Client: The target is the bacterial ribosomal silencing factor RsfS: MKGNHILTDPAHDPVHDSEPDPERVEIPADATELAHRIVEIAADKKGNDILLLRTAELTSMADFFVICSGRSDRQVQALAGAIVDELRDDGIRPLGIEGRQSARWILLDFGSVIVHVFAPDEREFYGLERLWGKAAQVVRVV

The starting antibody Fv is: VH: QVQLVQSGAEVKKPGASVKVSCKASGYTFTLYLINWVRQAPGQGLEWMGEINPTRGKTYYDEKFQGRVTMTRDTSISTAYMELSRLRSDDTAVYYCARARFSPPLFFDYWGQGTTVTVSS VL: DIQMTQSPSFLSASVGDRVTITCRASQSIDGFLAWYQQKPEKAPKRLIYKASILSSGVPSRFSGSGSGTEFTLTISSLQPEDFATYYCQQYTAGTTTFGQGTKLEIK

Co-folded model of the target and the binder:
């Protein structure tokens, strides 16, 4: 069979009122769906200042970063845990997790999407939003 | 102990290609970026590009776009950098260096370097 | 493209001296700057990241400061093992660039 498994990829179709930017990297629809799903989970669990960045044009790390905060290290662990658990129920497992024990900065690597869950002081100190300031802000949930 | 061990010195003629290897040990290879940095004799450091070992995705400095290819083989924890259409000004020591995703893009461990000499 | 200019390119100093090396970025890089030490025929070694945070195992006589476009590396009391070439590196998103280097030699 020579058929394309994804014959109409929403990430390949122009969004209705936009033209393709020739410098823009195509992002698979499942990466976009995963990124937005993670934002939803974080918002449902009352994560602070949830930011979705499009990074596909700037780095080899991922197509998207999701950055959010918990108000305490317990909430940081709860946010990260909820994302892992709910995505596992969807059949999606992380490729790696860093920082779980300290809960000051937990990194969840889902391949196409990397999630950064911070305590507030660490978010300001490391400044990933400023580091990646050239990235398009796709979503912000305050 | 984290270690990056590179392939040995190469002598090439102009127009040829060179492929340098970088074997990683002492950490989970797929959880860190591999970067390539070169240094011409008596000169400073020049970043060439990066590879994500899990995804195989690359990001190259504009200067090397079209001449450089970075690859990896995760089964042997090894990254590769191939530079084609070599010129005499490509004579340099080529380093691989590991970068964390968090914080990204600075290099905590470096290979020993591979000298590539391009001469007629 | 962000250009990084180090000053001075060459510095001669004695053991015990306080030395300062500066690095200027062509546009703001916030605090996303690292400092490296390179001895002859060796790979670079990271000294400082985020402009001011010492890497593990780096002696406290090394310090970094600055933000925006201007940064300094200071060695408070120079030791014999500190004679080397020093590089700054910006690591904002997109690309990374190094300064041209500062060679620190014994007087």

Consultant: All structures and effects on binding here are computational predictions, not measurements.

Client: Will the target be bound less tightly after H:L33→I + H:Y59→T? Numbering each chain sequentially, with target residues unprefixed, heavy-chain H:L33 rests on M61 and H:Y59 on L58.

Consultant: Yes, less tightly, by prediction, so the start remains our reference. H:I33 still meets M61, but H:T59 only grazes T59 and S60, and H:P103 leaves W105. Losing the ring against L58 is a plausible cause, though neither change is tested alone.

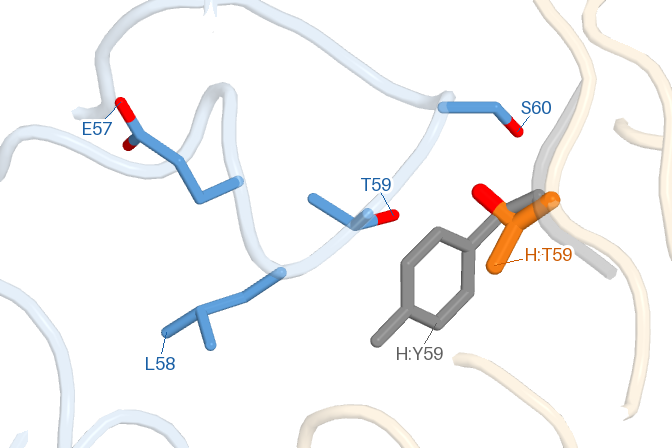
H:Y59→T near L58, T59 and S60, with the old side chain gray, the new one orange and target residues blue. The close-ups each come from a single predicted structure, whose polar contacts are dashed; the description keeps to bonds found in a majority of the models.

Client: H:F101 lies against M61, L107, D109 and I114, and light-chain L:Y91 against L131. What happens to affinity with H:F101→L + L:Y91→K?

Consultant: Predicted affinity holds steady, and the reference stays. H:L101 keeps the hydrophobic partners but not D109, while L:K91 hardly reaches L131. New contacts of H:P103 with Y126 and H:P104 with W105 may compensate.

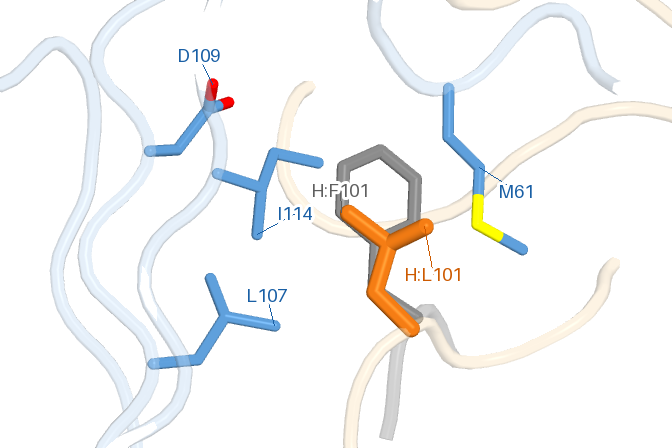
H:F101→L among M61, L107, D109 and I114.

Client: H:K57 forms a salt bridge with D63, hydrogen-bonds to the A56 backbone and touches S60; L:G94 skims L58 and W132. Does H:K57→L + L:G94→W weaken the interaction?

Consultant: Yes, it greatly weakens the modelled interaction, and both changes are dropped. No reliable binding geometry emerges. Leucine cannot make lysine's polar bonds, and tryptophan may crowd the space around a glycine, so either could be responsible.

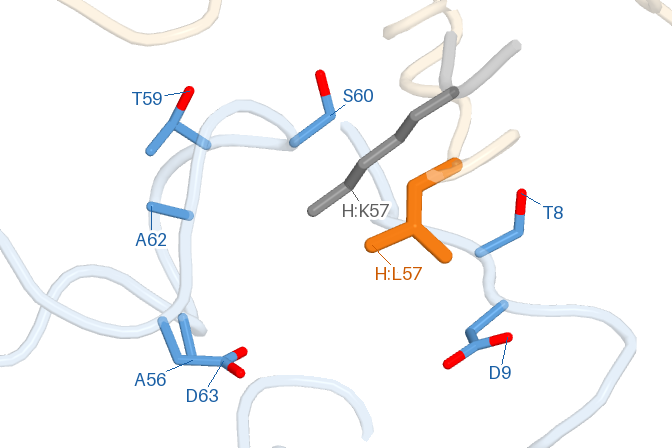
H:K57→L near A56, T59, S60 and D63.

Client: H:E50 hydrogen-bonds to T59 and S60, and H:L105 sits against M61 and W132. Does H:E50→Q + H:L105→S make the antibody bind better?

Consultant: No, it is predicted to bind worse, so the reference stands. H:Q50 preserves the hydrogen bonds, but H:S105 leaves W132 and scarcely meets M61, and H:S102 loses W105. A small polar residue probably covers this hydrophobic patch poorly, although removing the glutamate's charge could also matter.

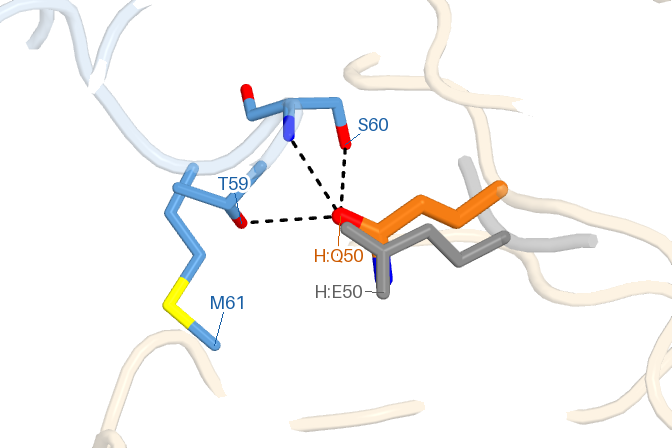
H:E50→Q beside T59, S60 and M61.

Client: L:F32 contacts R130 and L131, while L:G94 only brushes L58 and W132. With L:F32→W + L:G94→P, is binding tightened or loosened?

Consultant: Seemingly neither, in the prediction, and neither change is kept. The binder shifts: L:W32 retains only L131, L:P94 settles on L58, and L:A93 leans on L131. The gains may offset the lost R130 contact.

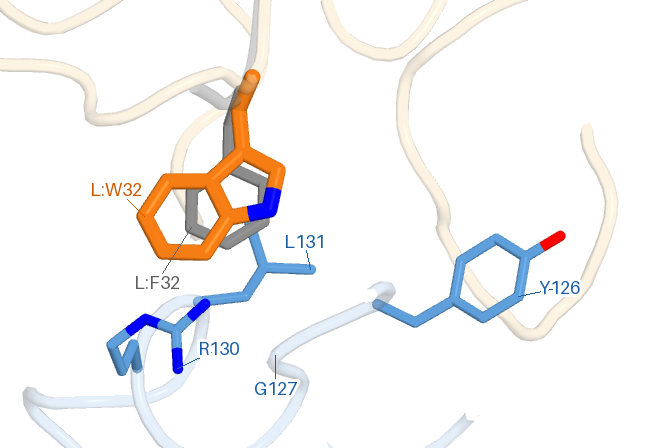
L:F32→W near Y126, G127, R130 and L131.

Client: H:L31 grazes L95, G96 and E98, and H:S102 touches W105. Does H:L31→R + H:S102→L improve binding?

Consultant: Yes, predicted binding improves, and this variant becomes the reference. The contacts do little to explain it: H:R31 only skims G96, I97 and E98, and H:L102 still touches W105. A positive charge near acidic E98 could help, as could a more hydrophobic neighbor for W105.

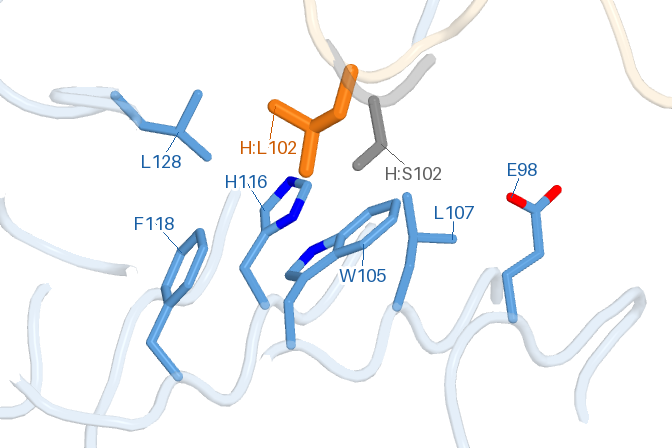
H:S102→L near W105, L107 and H116.

Client: In this reference, H:P104 and L:Y91 both rest on L131. Will the target be bound less tightly after H:P104→M + L:Y91→A?

Consultant: No, about equally tightly, as computed, so the reference is unchanged. Both replacements hardly touch L131, with H:M104 also brushing Y126. Meanwhile H:R100 gains a salt bridge to E98 and L:D30 presses against R130, perhaps making up the difference.

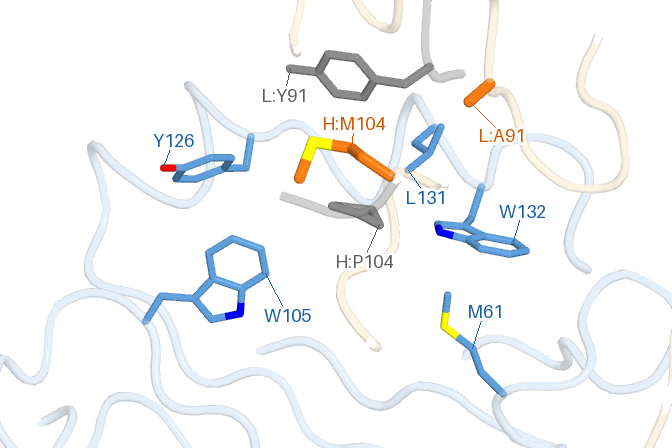
H:P104→M + L:Y91→A around Y126, L131 and W132.

Client: H:I51 scarcely reaches S60, and H:P104 contacts L131. What happens to affinity when H:I51→Q + H:P104→Y is introduced?

Consultant: Modelled affinity holds steady, and we keep the reference. H:Q51 stays marginal, and H:Y104 merely grazes L131. The H:N52 backbone gains a hydrogen bond to S60, while H:K57 loses its bond to the T59 backbone. Neither changed side chain appears to carry much of the interface.

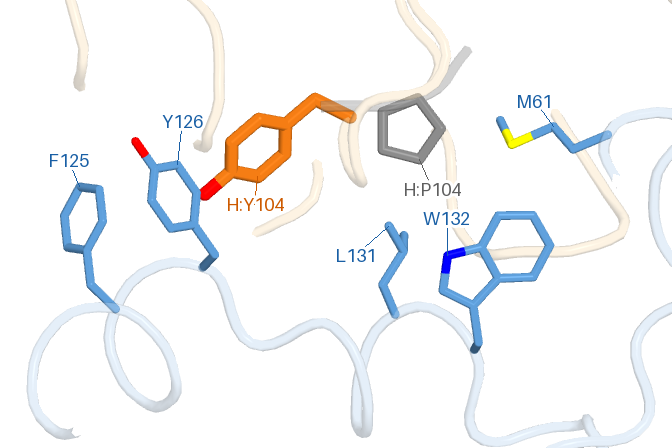
H:P104→Y near M61, Y126, L131 and W132.

Client: H:R55 forms a salt bridge with D63 and lies along G111 and S112; H:F101 now touches M61 and I114. Does H:R55→N + H:F101→Y weaken the interaction?

Consultant: Yes, it weakens the predicted interaction, so the variant is set aside. H:Y101 keeps its partners and adds L107, but H:N55 only brushes S60. Elsewhere L:K50 gains packing against F125, while H:Y59 loses T59 and L:Y91 loses L131. The likeliest cost is that short, neutral asparagine cannot pair with the charge of D63, though tyrosine's hydroxyl might contribute.

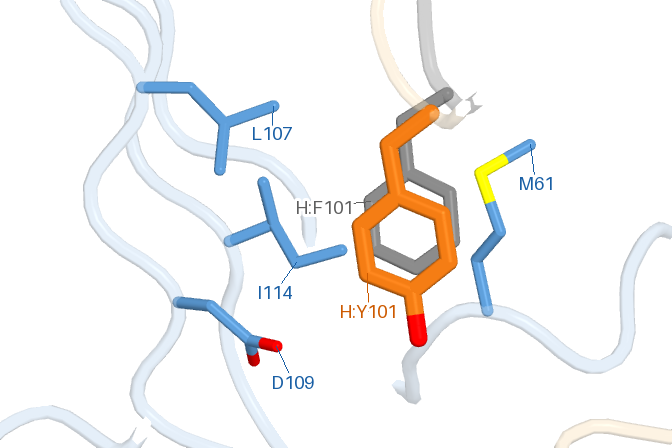
H:F101→Y among M61, L107, D109 and I114.

Client: H:E50 hydrogen-bonds to T59 and S60, while H:K57 pairs with D63 and bonds to the A56 and T59 backbones. With H:E50→V + H:K57→S, is binding tightened or loosened?

Consultant: Greatly loosened, by the look of the prediction, and the reference stays. The binder cannot be placed with confidence, so new contacts are unknown. Valine's side chain cannot hydrogen-bond, and serine lacks lysine's reach and charge, so the polar network probably comes apart.

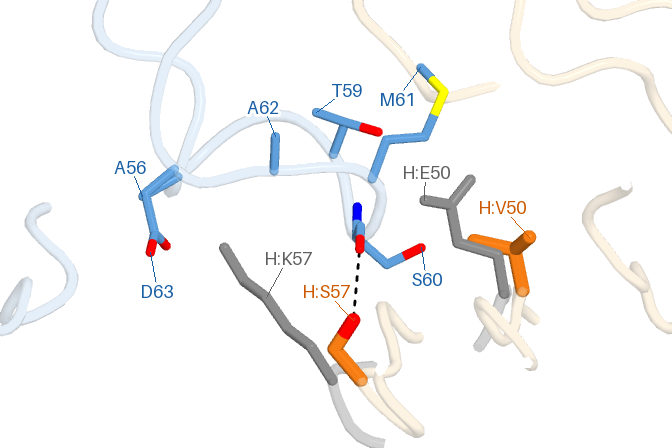
H:E50→V + H:K57→S near A56, T59, S60 and D63.

Client: H:P104 meets L131, and L:F32 meets both R130 and L131. Does H:P104→M + L:F32→H make the antibody bind better?

Consultant: No, computed binding stays about the same, and neither change carries forward. H:M104 lies against W105 and Y126, while L:H32 keeps only L131. H:P103 gains F65 and H116, H:F101 gains D109, and L:Y91 loses L131. This looks like an even trade of contacts.

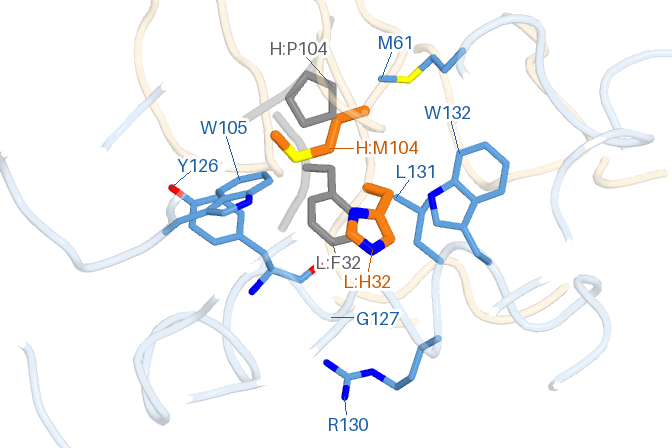
H:P104→M + L:F32→H around W105, Y126, R130 and L131.

Client: L:D30 makes a salt bridge with R130, which L:F32 touches along with L131. Does L:D30→S + L:F32→L improve binding?

Consultant: No, it makes predicted binding worse, so the reference holds. L:S30 hydrogen-bonds to the F125 and Y126 backbones, L:L32 contacts Y126 and L131, and L:K50 loses its hold on F125 and Y126. Both changed positions let go of R130, which may outweigh the new contacts, including a salt bridge from H:R100 to E98.

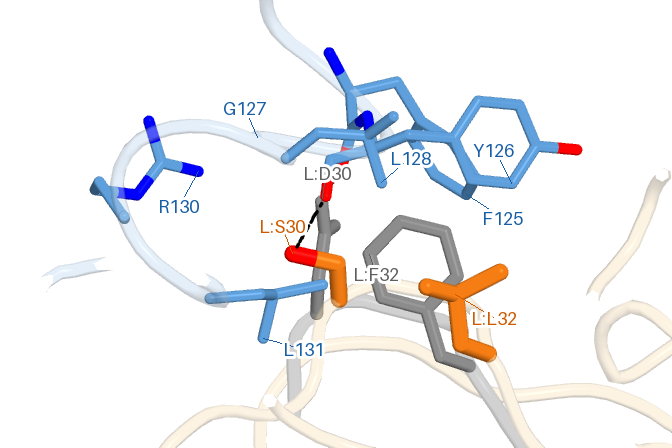
L:D30→S + L:F32→L near F125, Y126, R130 and L131, with the old binder laid onto the new pose.

Client: H:L105 has no consistent target contact in this reference, and L:Y91 rests on L131. Will the target be bound less tightly after H:L105→Y + L:Y91→H?

Consultant: No, more tightly, by prediction, making this the new reference. H:Y105 nestles against M61, L131 and W132 and hydrogen-bonds to W132, while L:H91 only skims L131. L:K50 also moves away from the like charge of R130, and L:A93 reaches K134. A large ring with a polar tip plausibly suits this patch, consistent with serine's poor showing at H:105, but the tyrosine is not tested alone.

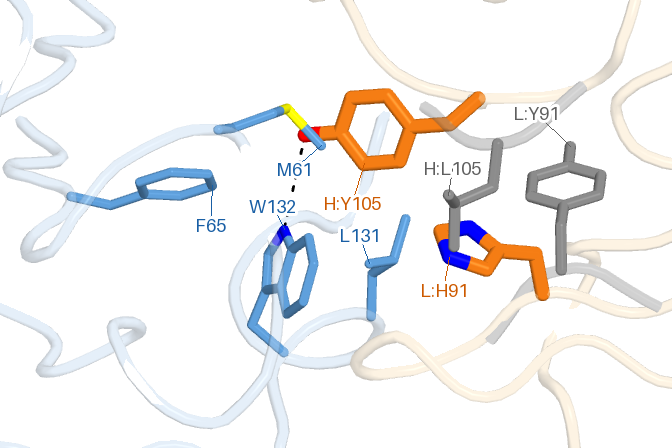
H:L105→Y + L:Y91→H beside M61, F65, L131 and W132.

Client: H:L102 now sits against W105 and L107, while L:T96 has no stable target contact. What happens to affinity with H:L102→G + L:T96→Y?

Consultant: Predicted affinity rises, and both changes join the reference. Direct contacts do not explain it: H:G102 just brushes W105, L107 and H116, and L:Y96 makes no lasting contact. Elsewhere H:Y105 gains L128, L:H91 gains W132, and L:K50 settles against F125. Glycine's flexibility or the new tyrosine's bulk may help neighboring residues seat themselves.

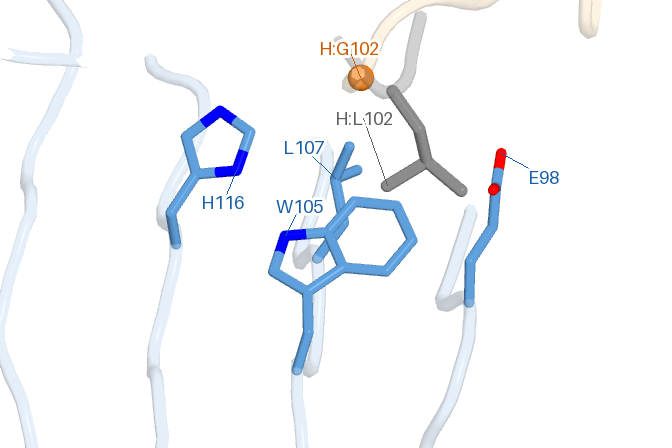
H:L102→G near E98, W105, L107 and H116.

Client: Which design comes out best overall?

Consultant: That one, predicted to bind far better than the start. It carries H:L31→R + H:S102→G + H:L105→Y + L:Y91→H + L:T96→Y, and its sequence is: VH: QVQLVQSGAEVKKPGASVKVSCKASGYTFTRYLINWVRQAPGQGLEWMGEINPTRGKTYYDEKFQGRVTMTRDTSISTAYMELSRLRSDDTAVYYCARARFGPPYFFDYWGQGTTVTVSS VL: DIQMTQSPSFLSASVGDRVTITCRASQSIDGFLAWYQQKPEKAPKRLIYKASILSSGVPSRFSGSGSGTEFTLTISSLQPEDFATYYCQQHTAGTYTFGQGTKLEIK

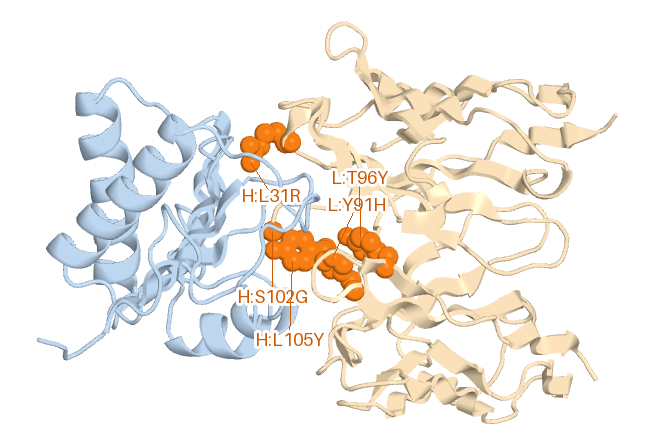
The whole final complex, with the target pale blue, the binder pale orange and side chains that differ from the start as orange spheres.

Client: What does this target want from a binder?

Consultant: The predictions favor polar partners along A56 to D63: hydrogen-bonding side chains at H:50 and H:52, and long, positive ones at H:55 and H:57. They also favor complementary charges elsewhere. In the final design, L:D30 pairs with R130, H:R100 with E98, and H:R31 with both E98 and D109.

For the hydrophobic surfaces, they favor tyrosine at H:105 against M61, L128, L131 and W132, tyrosine at H:59 over L58, phenylalanine or leucine at H:101 against I114, and a ring at L:32 beside L131. H:104 and L:91 appear tolerant, and H:102 needs no bulk.

Because the changes come in pairs, each position's role is an inference. Still, the predictions argue against removing the charges facing D63 or R130, or putting small polar residues at H:59 or H:105. Above all, they favor keeping H:K57, which both of the worst variants replace.